# Mutating a nanobody against a bacterial PAC domain-containing protein

The target is a bacterial PAC domain-containing protein, possibly just one domain of it. The binding site runs from a helix through a short loop into a strand with backbone available for pairing.

Target sequence: MKEKLLERFIPLVDFFAAIAGPHCEVVLHDVTNVESSIIAIRNGHISGRKVGGPLTDLGLKFLKEKLYQTQDAMVNYPARTKDGKPLRSSTFFIKDDHGELVGMLCVNVDLSTALQARKFIDDFIMNIDTDKKAQKTNLKDEFLEITNPSLEDLMSSLIEETIKQFNVPPERLSQEEKIEIVQKLNDKGFFLLKGAVTEVAKYLKTSESTIYRYLNNYKRRDEK

Starting nanobody (VHH): EVQLLESGGGEVQPGGSLRLSCAASGSDFSIYPMSWYRQAPGKQREWVSTIAKNGATNYAESVKGRFTISRDNAKNTLYLQMSSLRAEDTAVYYCARPYIPGIVFGDGYYYWGQGTLVTVKP

Residues are numbered sequentially along each chain, not by an antibody scheme. All structures and outcomes here come from computational prediction, with no assay behind them.

In the starting design, the binder's CDR3 lies along the target strand. Its Gly102, Val104, Gly106 and Asp107 make backbone hydrogen bonds to the target between Asp72 and Asn76, while CDR2 meets the target helix at Glu65 and Thr70. Each step is compared with the reference, the best design up to that point.

## 1. I103R+V104I

In CDR3, Ile103 rests on the target's Val75. Its neighbour Val104 contacts target Gln71 and Met74 and pairs with the backbone of Ala73 and Val75.

The mutations are predicted to be harmful, and the variant has no reliable pose. A charged arginine may be a poor partner for Val75, but either change could be responsible.

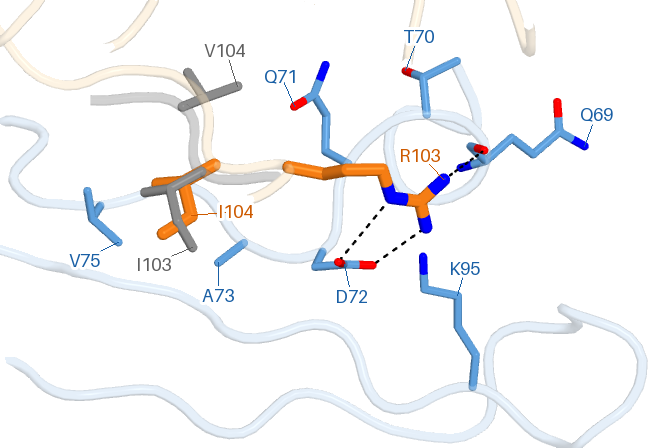
I103R+V104I near target Gln71, Asp72, Ala73 and Val75, with old side chains gray, new ones orange and target residues blue. Here and below, any dashes link polar atoms that lie close in one sampled model; the discussion ignores those that don't recur across predictions.

## 2. T57R+N58D

In CDR2, Thr57 grazes the target's Thr70, and Asn58 hydrogen-bonds to the backbone of target Glu65.

This pair is predicted to be harmless but brings no gain, so the reference stands. Neither new residue keeps a steady target contact, which suggests that the Asn58 hydrogen bond is dispensable.

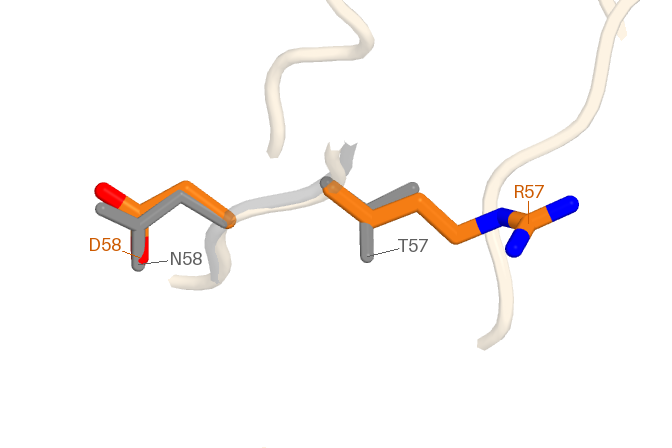
T57R+N58D, with the old binder laid onto the new pose and no target residue near enough to draw.

## 3. A52S+G108Y

Ala52 in CDR2 sits against the target's Thr70, whereas Gly108 in CDR3 has no lasting contact.

The variant underperforms in silico and cannot be placed with confidence. Serine may be awkward beside Thr70, or tyrosine may restrict a bend in CDR3 that glycine allows.

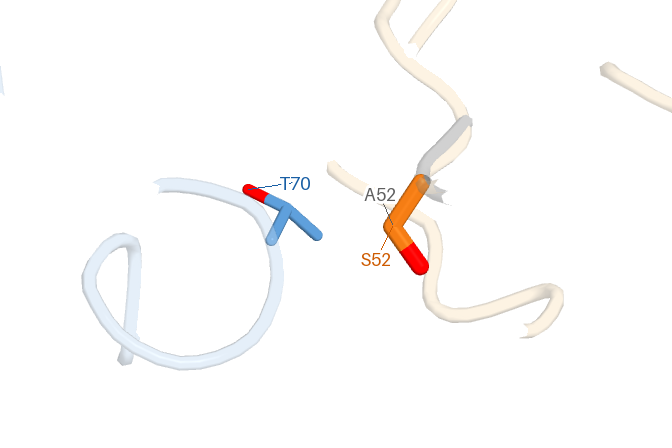
A52S beside target Thr70, with the variant laid onto the earlier design's pose.

## 4. V104I+F105V

The binder's Val104 lies against target Gln71 and Met74, and its Phe105 covers target Val75.

Predicted binding is about the same, and the mutations are not kept. In a shifted pose, Ile104 retains the valine's contacts and also reaches target Leu67. Val105 still meets Val75, while the binder's Asp107 stops packing against target Asn76. Position 105 apparently needs no aromatic ring, and the tolerance of Ile104 here makes I103R the likelier culprit in step 1.

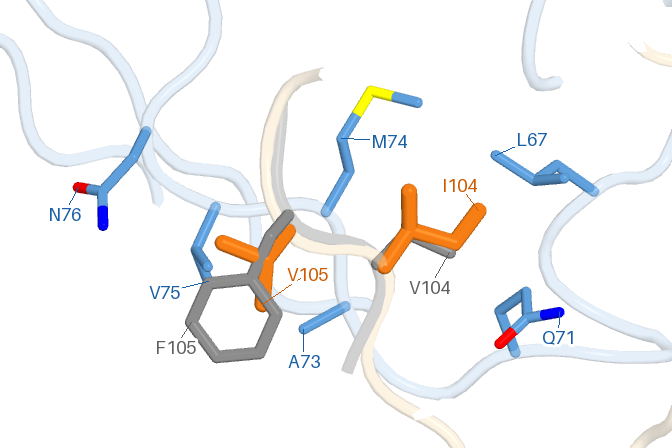
V104I+F105V among target Leu67, Gln71, Met74 and Val75.

## 5. G102I+F105L

Gly102 of CDR3 pairs with the backbone of target Asp72 and Ala73, and Phe105 leans on target Val75.

The variant is predicted to bind more weakly, with no dependable pose. A branched isoleucine may disfavor the backbone shape that Gly102 uses for pairing, although the leucine cannot be excluded as the cause.

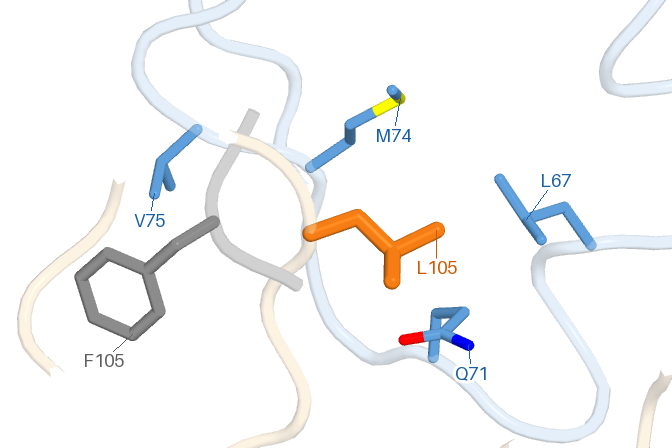
F105L with target Leu67, Gln71, Met74 and Val75.

## 6. V104D+F105L

The same leucine replaces Phe105 over the target's Val75, now alongside aspartate in place of Val104, which contacts target Gln71 and Met74.

This combination is predicted to be harmful and leaves the pose uncertain. Pressing a carboxylate against methionine would plausibly be costly, since it sheds water without gaining a polar partner. However, F105L is shared with step 5 and could contribute to both losses.

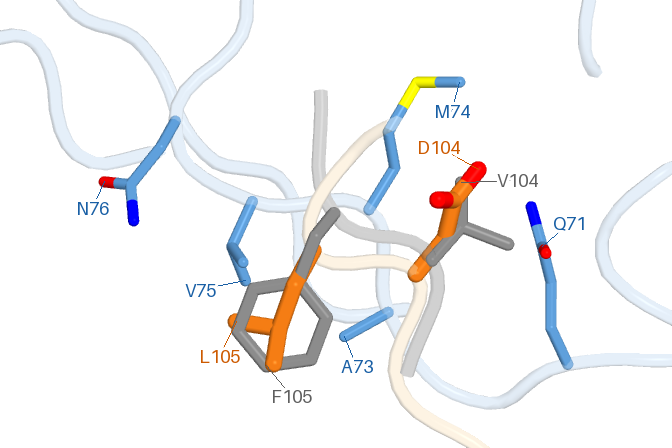
V104D+F105L near target Gln71, Met74 and Val75.

## 7. D107H+G108M

The binder's Asp107 both packs against target Asn76 and pairs with its backbone. Gly108, next along CDR3, has no stable partner on the target.

In silico, the variant underperforms, and no convincing complex emerges. As in step 3, a large side chain replaces Gly108, hinting that this glycine matters for loop shape. Neither step tests it alone.

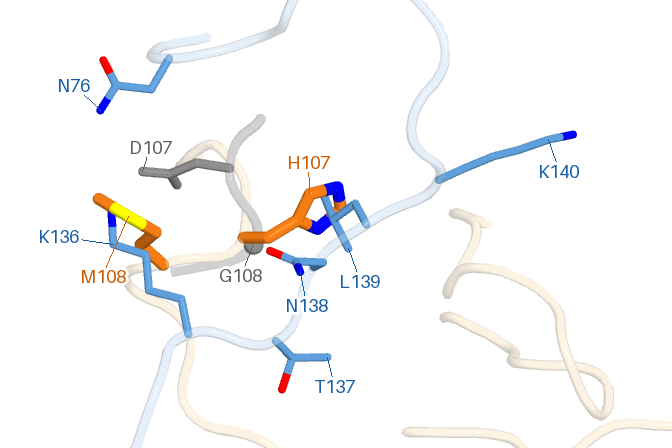
D107H+G108M near target Asn76 and Lys136 to Lys140, with the variant laid onto the earlier design's pose.

## 8. K53S+F105T

Lys53 in CDR2 makes no consistent target contact, while Phe105 in CDR3 touches the target's Val75.

The changes are predicted to be neutral, and the starting design remains the reference. Ser53 is likewise unengaged, and Thr105 keeps the contact with Val75. Threonine is beta-branched like valine, a shape that generally suits strands and may explain its acceptance.

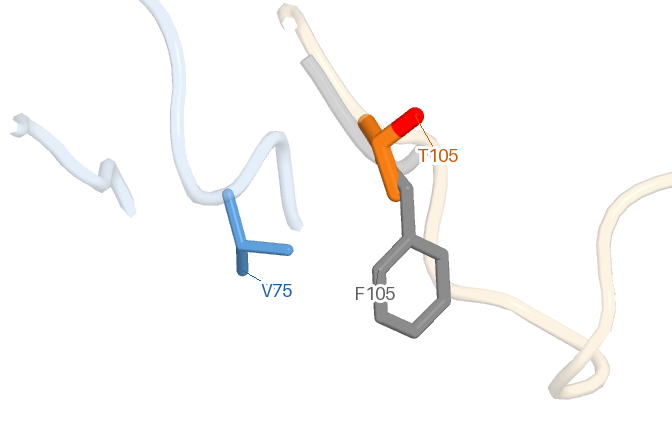
F105T against target Val75.

## 9. D107S+Y109F

These CDR3 mutations shorten Asp107, the partner of target Asn76, and remove the hydroxyl from Tyr109, which has no steady target contact.

Weaker binding is predicted, and the binder's placement becomes unreliable. The contacts do not explain why, since serine could in principle make the same backbone bond.

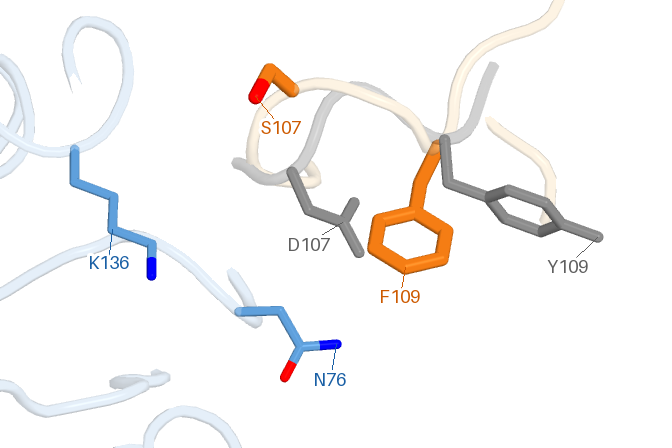
D107S+Y109F near target Asn76 and Lys136.

## 10. A56Y+V104F

Ala56 in CDR2 only brushes the target's Gln69 and Thr70, and Val104 in CDR3 fits against target Gln71 and Met74.

Introducing the two aromatics is predicted to be harmful. With no trustworthy pose to inspect, crowding is only an inference: a ring at 104 might push the paired backbones apart, or one at 56 might collide with the target helix.

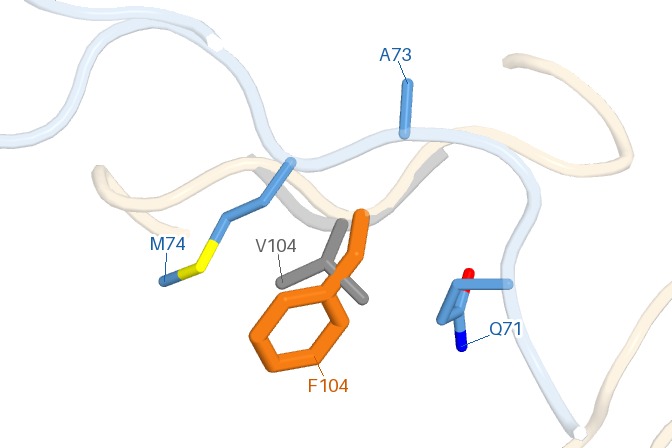
V104F beside target Gln71, Ala73 and Met74.

## 11. G106Q+D107E

The binder's Gly106 and Asp107 form backbone hydrogen bonds with target Val75 and Asn76, respectively, and Asp107 also packs against Asn76.

The variant performs about as well as the reference in silico and is not carried forward. Gln106 gives up the backbone bond but reaches target Tyr77 and Pro78, while Glu107 has no persistent contact. The new packing may offset the lost pairing.

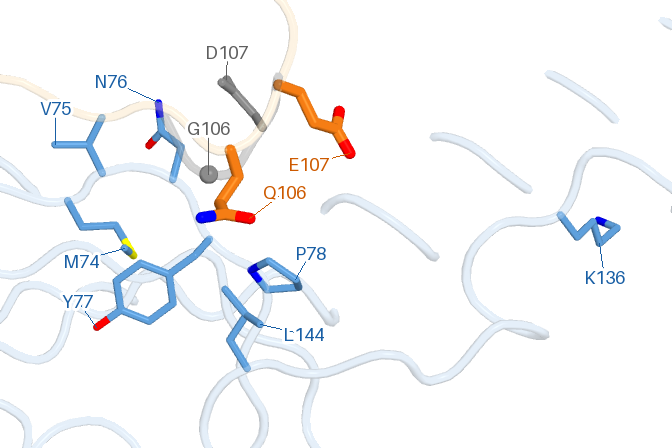
G106Q+D107E with target Val75, Asn76, Tyr77 and Pro78.

## 12. A52G+F105I

Ala52 in CDR2, which rests on target Thr70, loses its methyl group. Phe105 in CDR3, over target Val75, becomes isoleucine.

The variant is predicted to bind more tightly and becomes the reference. Ile105 holds on to Val75, and Gly52 only skims Thr70. The pose shifts, bringing the binder's Thr50 onto Thr70 and its Pro33 onto target Gln71, while Asp107 trades packing against target Asn76 for Leu144. Glycine may let the binder settle closer, and isoleucine is both hydrophobic and beta-branched, but their contributions cannot be separated.

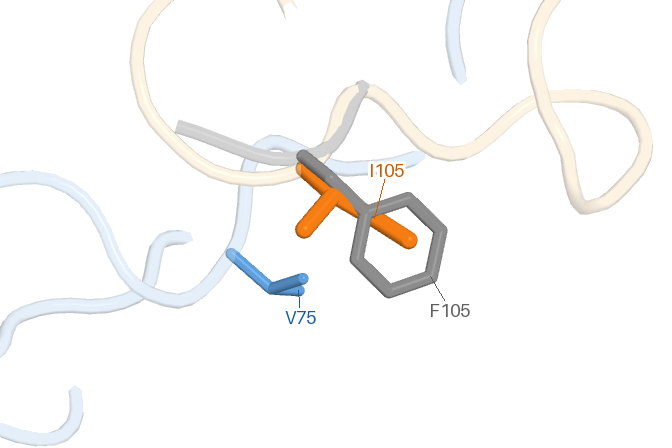
F105I against target Val75.

## 13. P33L+Y109K

Pro33 in CDR1 now contacts the target's Gln71, while Tyr109 in CDR3 still lacks a steady partner.

Together the mutations are predicted to be helpful, and both enter the reference. Leu33 stays on Gln71, and Lys109 makes no lasting contact. Elsewhere, the binder's Asn58 regains its bond to target Glu65, Ile103 picks up target Ala73, and Val104 loses target Met74. The benefit may be indirect, as the mutated residues gain no new partners.

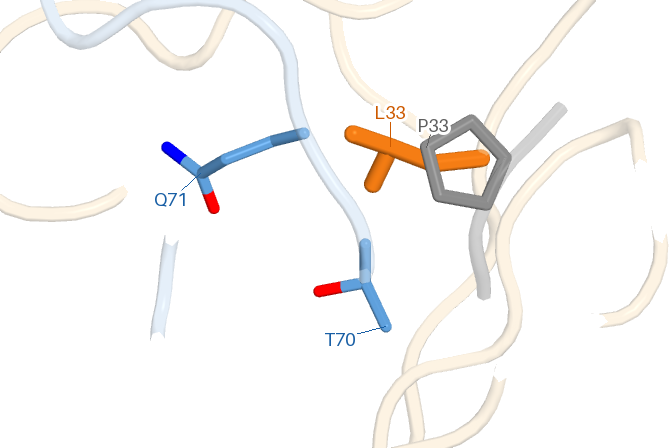
P33L beside target Thr70 and Gln71.

## 14. L33I+G106V

Leu33 in CDR1 lies against target Gln71, and Gly106 in CDR3 pairs with the backbone of target Val75.

This variant is predicted to bind far more weakly and is set aside. Val106 keeps the backbone bond and contacts target Met74, Asn76, Tyr77, Leu139 and Lys140. The pose changes, with framework Tyr37 and Gln44 meeting target Thr137, and Arg45 meeting target Gln135. Meanwhile, Ile33 only grazes the target's Thr70 and Gln71, and the binder's Thr50 comes off Thr70. The valine may tip the binder away from the helix, though L33I could also be responsible.

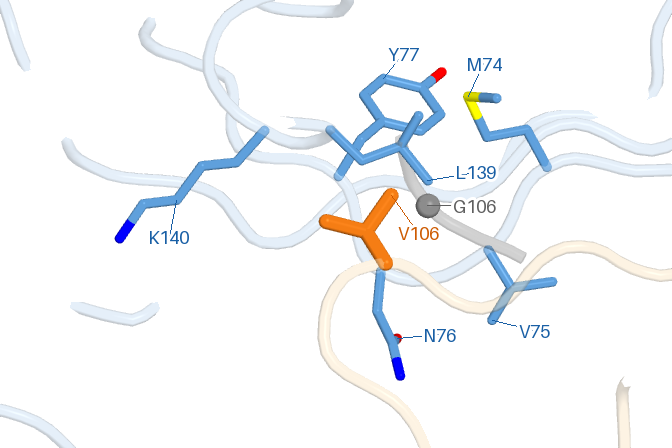
G106V among target Met74, Val75, Asn76, Tyr77, Leu139 and Lys140.

## 15. L33P+N58L

The binder's Leu33, on target Gln71, returns to proline. Asn58 in CDR2, hydrogen-bonded to the backbone of target Glu65, becomes leucine.

The variant outperforms the reference in silico and replaces it. Pro33 keeps the Gln71 contact, and Leu58 lies against target Lys66 and Thr70. In CDR3, Val104 recovers target Met74 and Ile103 releases target Ala73. Covering the nonpolar parts of lysine and threonine is plausibly worth more than an exposed hydrogen bond, although N58L is not tested alone.

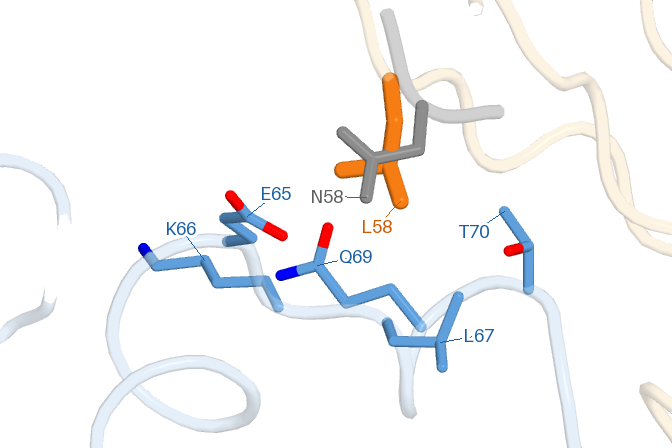
N58L beside target Glu65, Lys66 and Thr70.

## The best design

The variant from step 15 is the best overall. It carries A52G+N58L+F105I+Y109K relative to the starting design, which it far outperforms in silico. Confidence in its modelled interface is moderate.

Final sequence: EVQLLESGGGEVQPGGSLRLSCAASGSDFSIYPMSWYRQAPGKQREWVSTIGKNGATLYAESVKGRFTISRDNAKNTLYLQMSSLRAEDTAVYYCARPYIPGIVIGDGKYYWGQGTLVTVKP

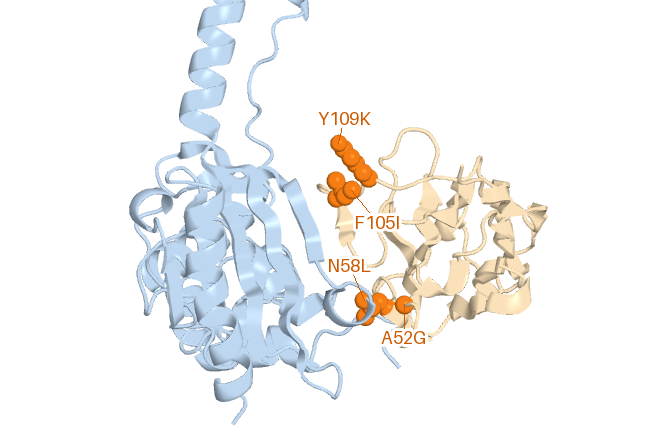
The whole final complex, with the target pale blue, the binder pale orange and side chains that differ from the start as orange spheres.

## What this target wants from a binder

The predictions favor a CDR3 that pairs with the target backbone at Asp72, Ala73 and Val75, here through Gly102, Val104 and Gly106. Compact, beta-branched side chains suit the positions between the glycines: isoleucine at 103 over target Val75, and valine or isoleucine at 104 against target Gln71 and Met74. Position 105, also on Val75, is isoleucine in the best design, with phenylalanine, valine and threonine tolerated.

Around the target's helix and loop, the favored design uses modest, largely nonpolar side chains. The binder's Pro33 meets Gln71, Thr50 meets Thr70, Ala56 meets Gln69, and Leu58 spans Lys66 and Thr70, with glycine at 52.

Because the mutations come in pairs, the warnings are tentative. The predictions disfavor variants with arginine at 103, aspartate at 104, aromatics at 56 and 104, leucine at 105, bulk at 102 or 108, or D107S+Y109F. They also accept glutamine at 106 yet strongly disfavor the variant with valine there, suggesting that extra contacts are a poor trade if they loosen the binder's hold on the target's Thr70 and Gln71.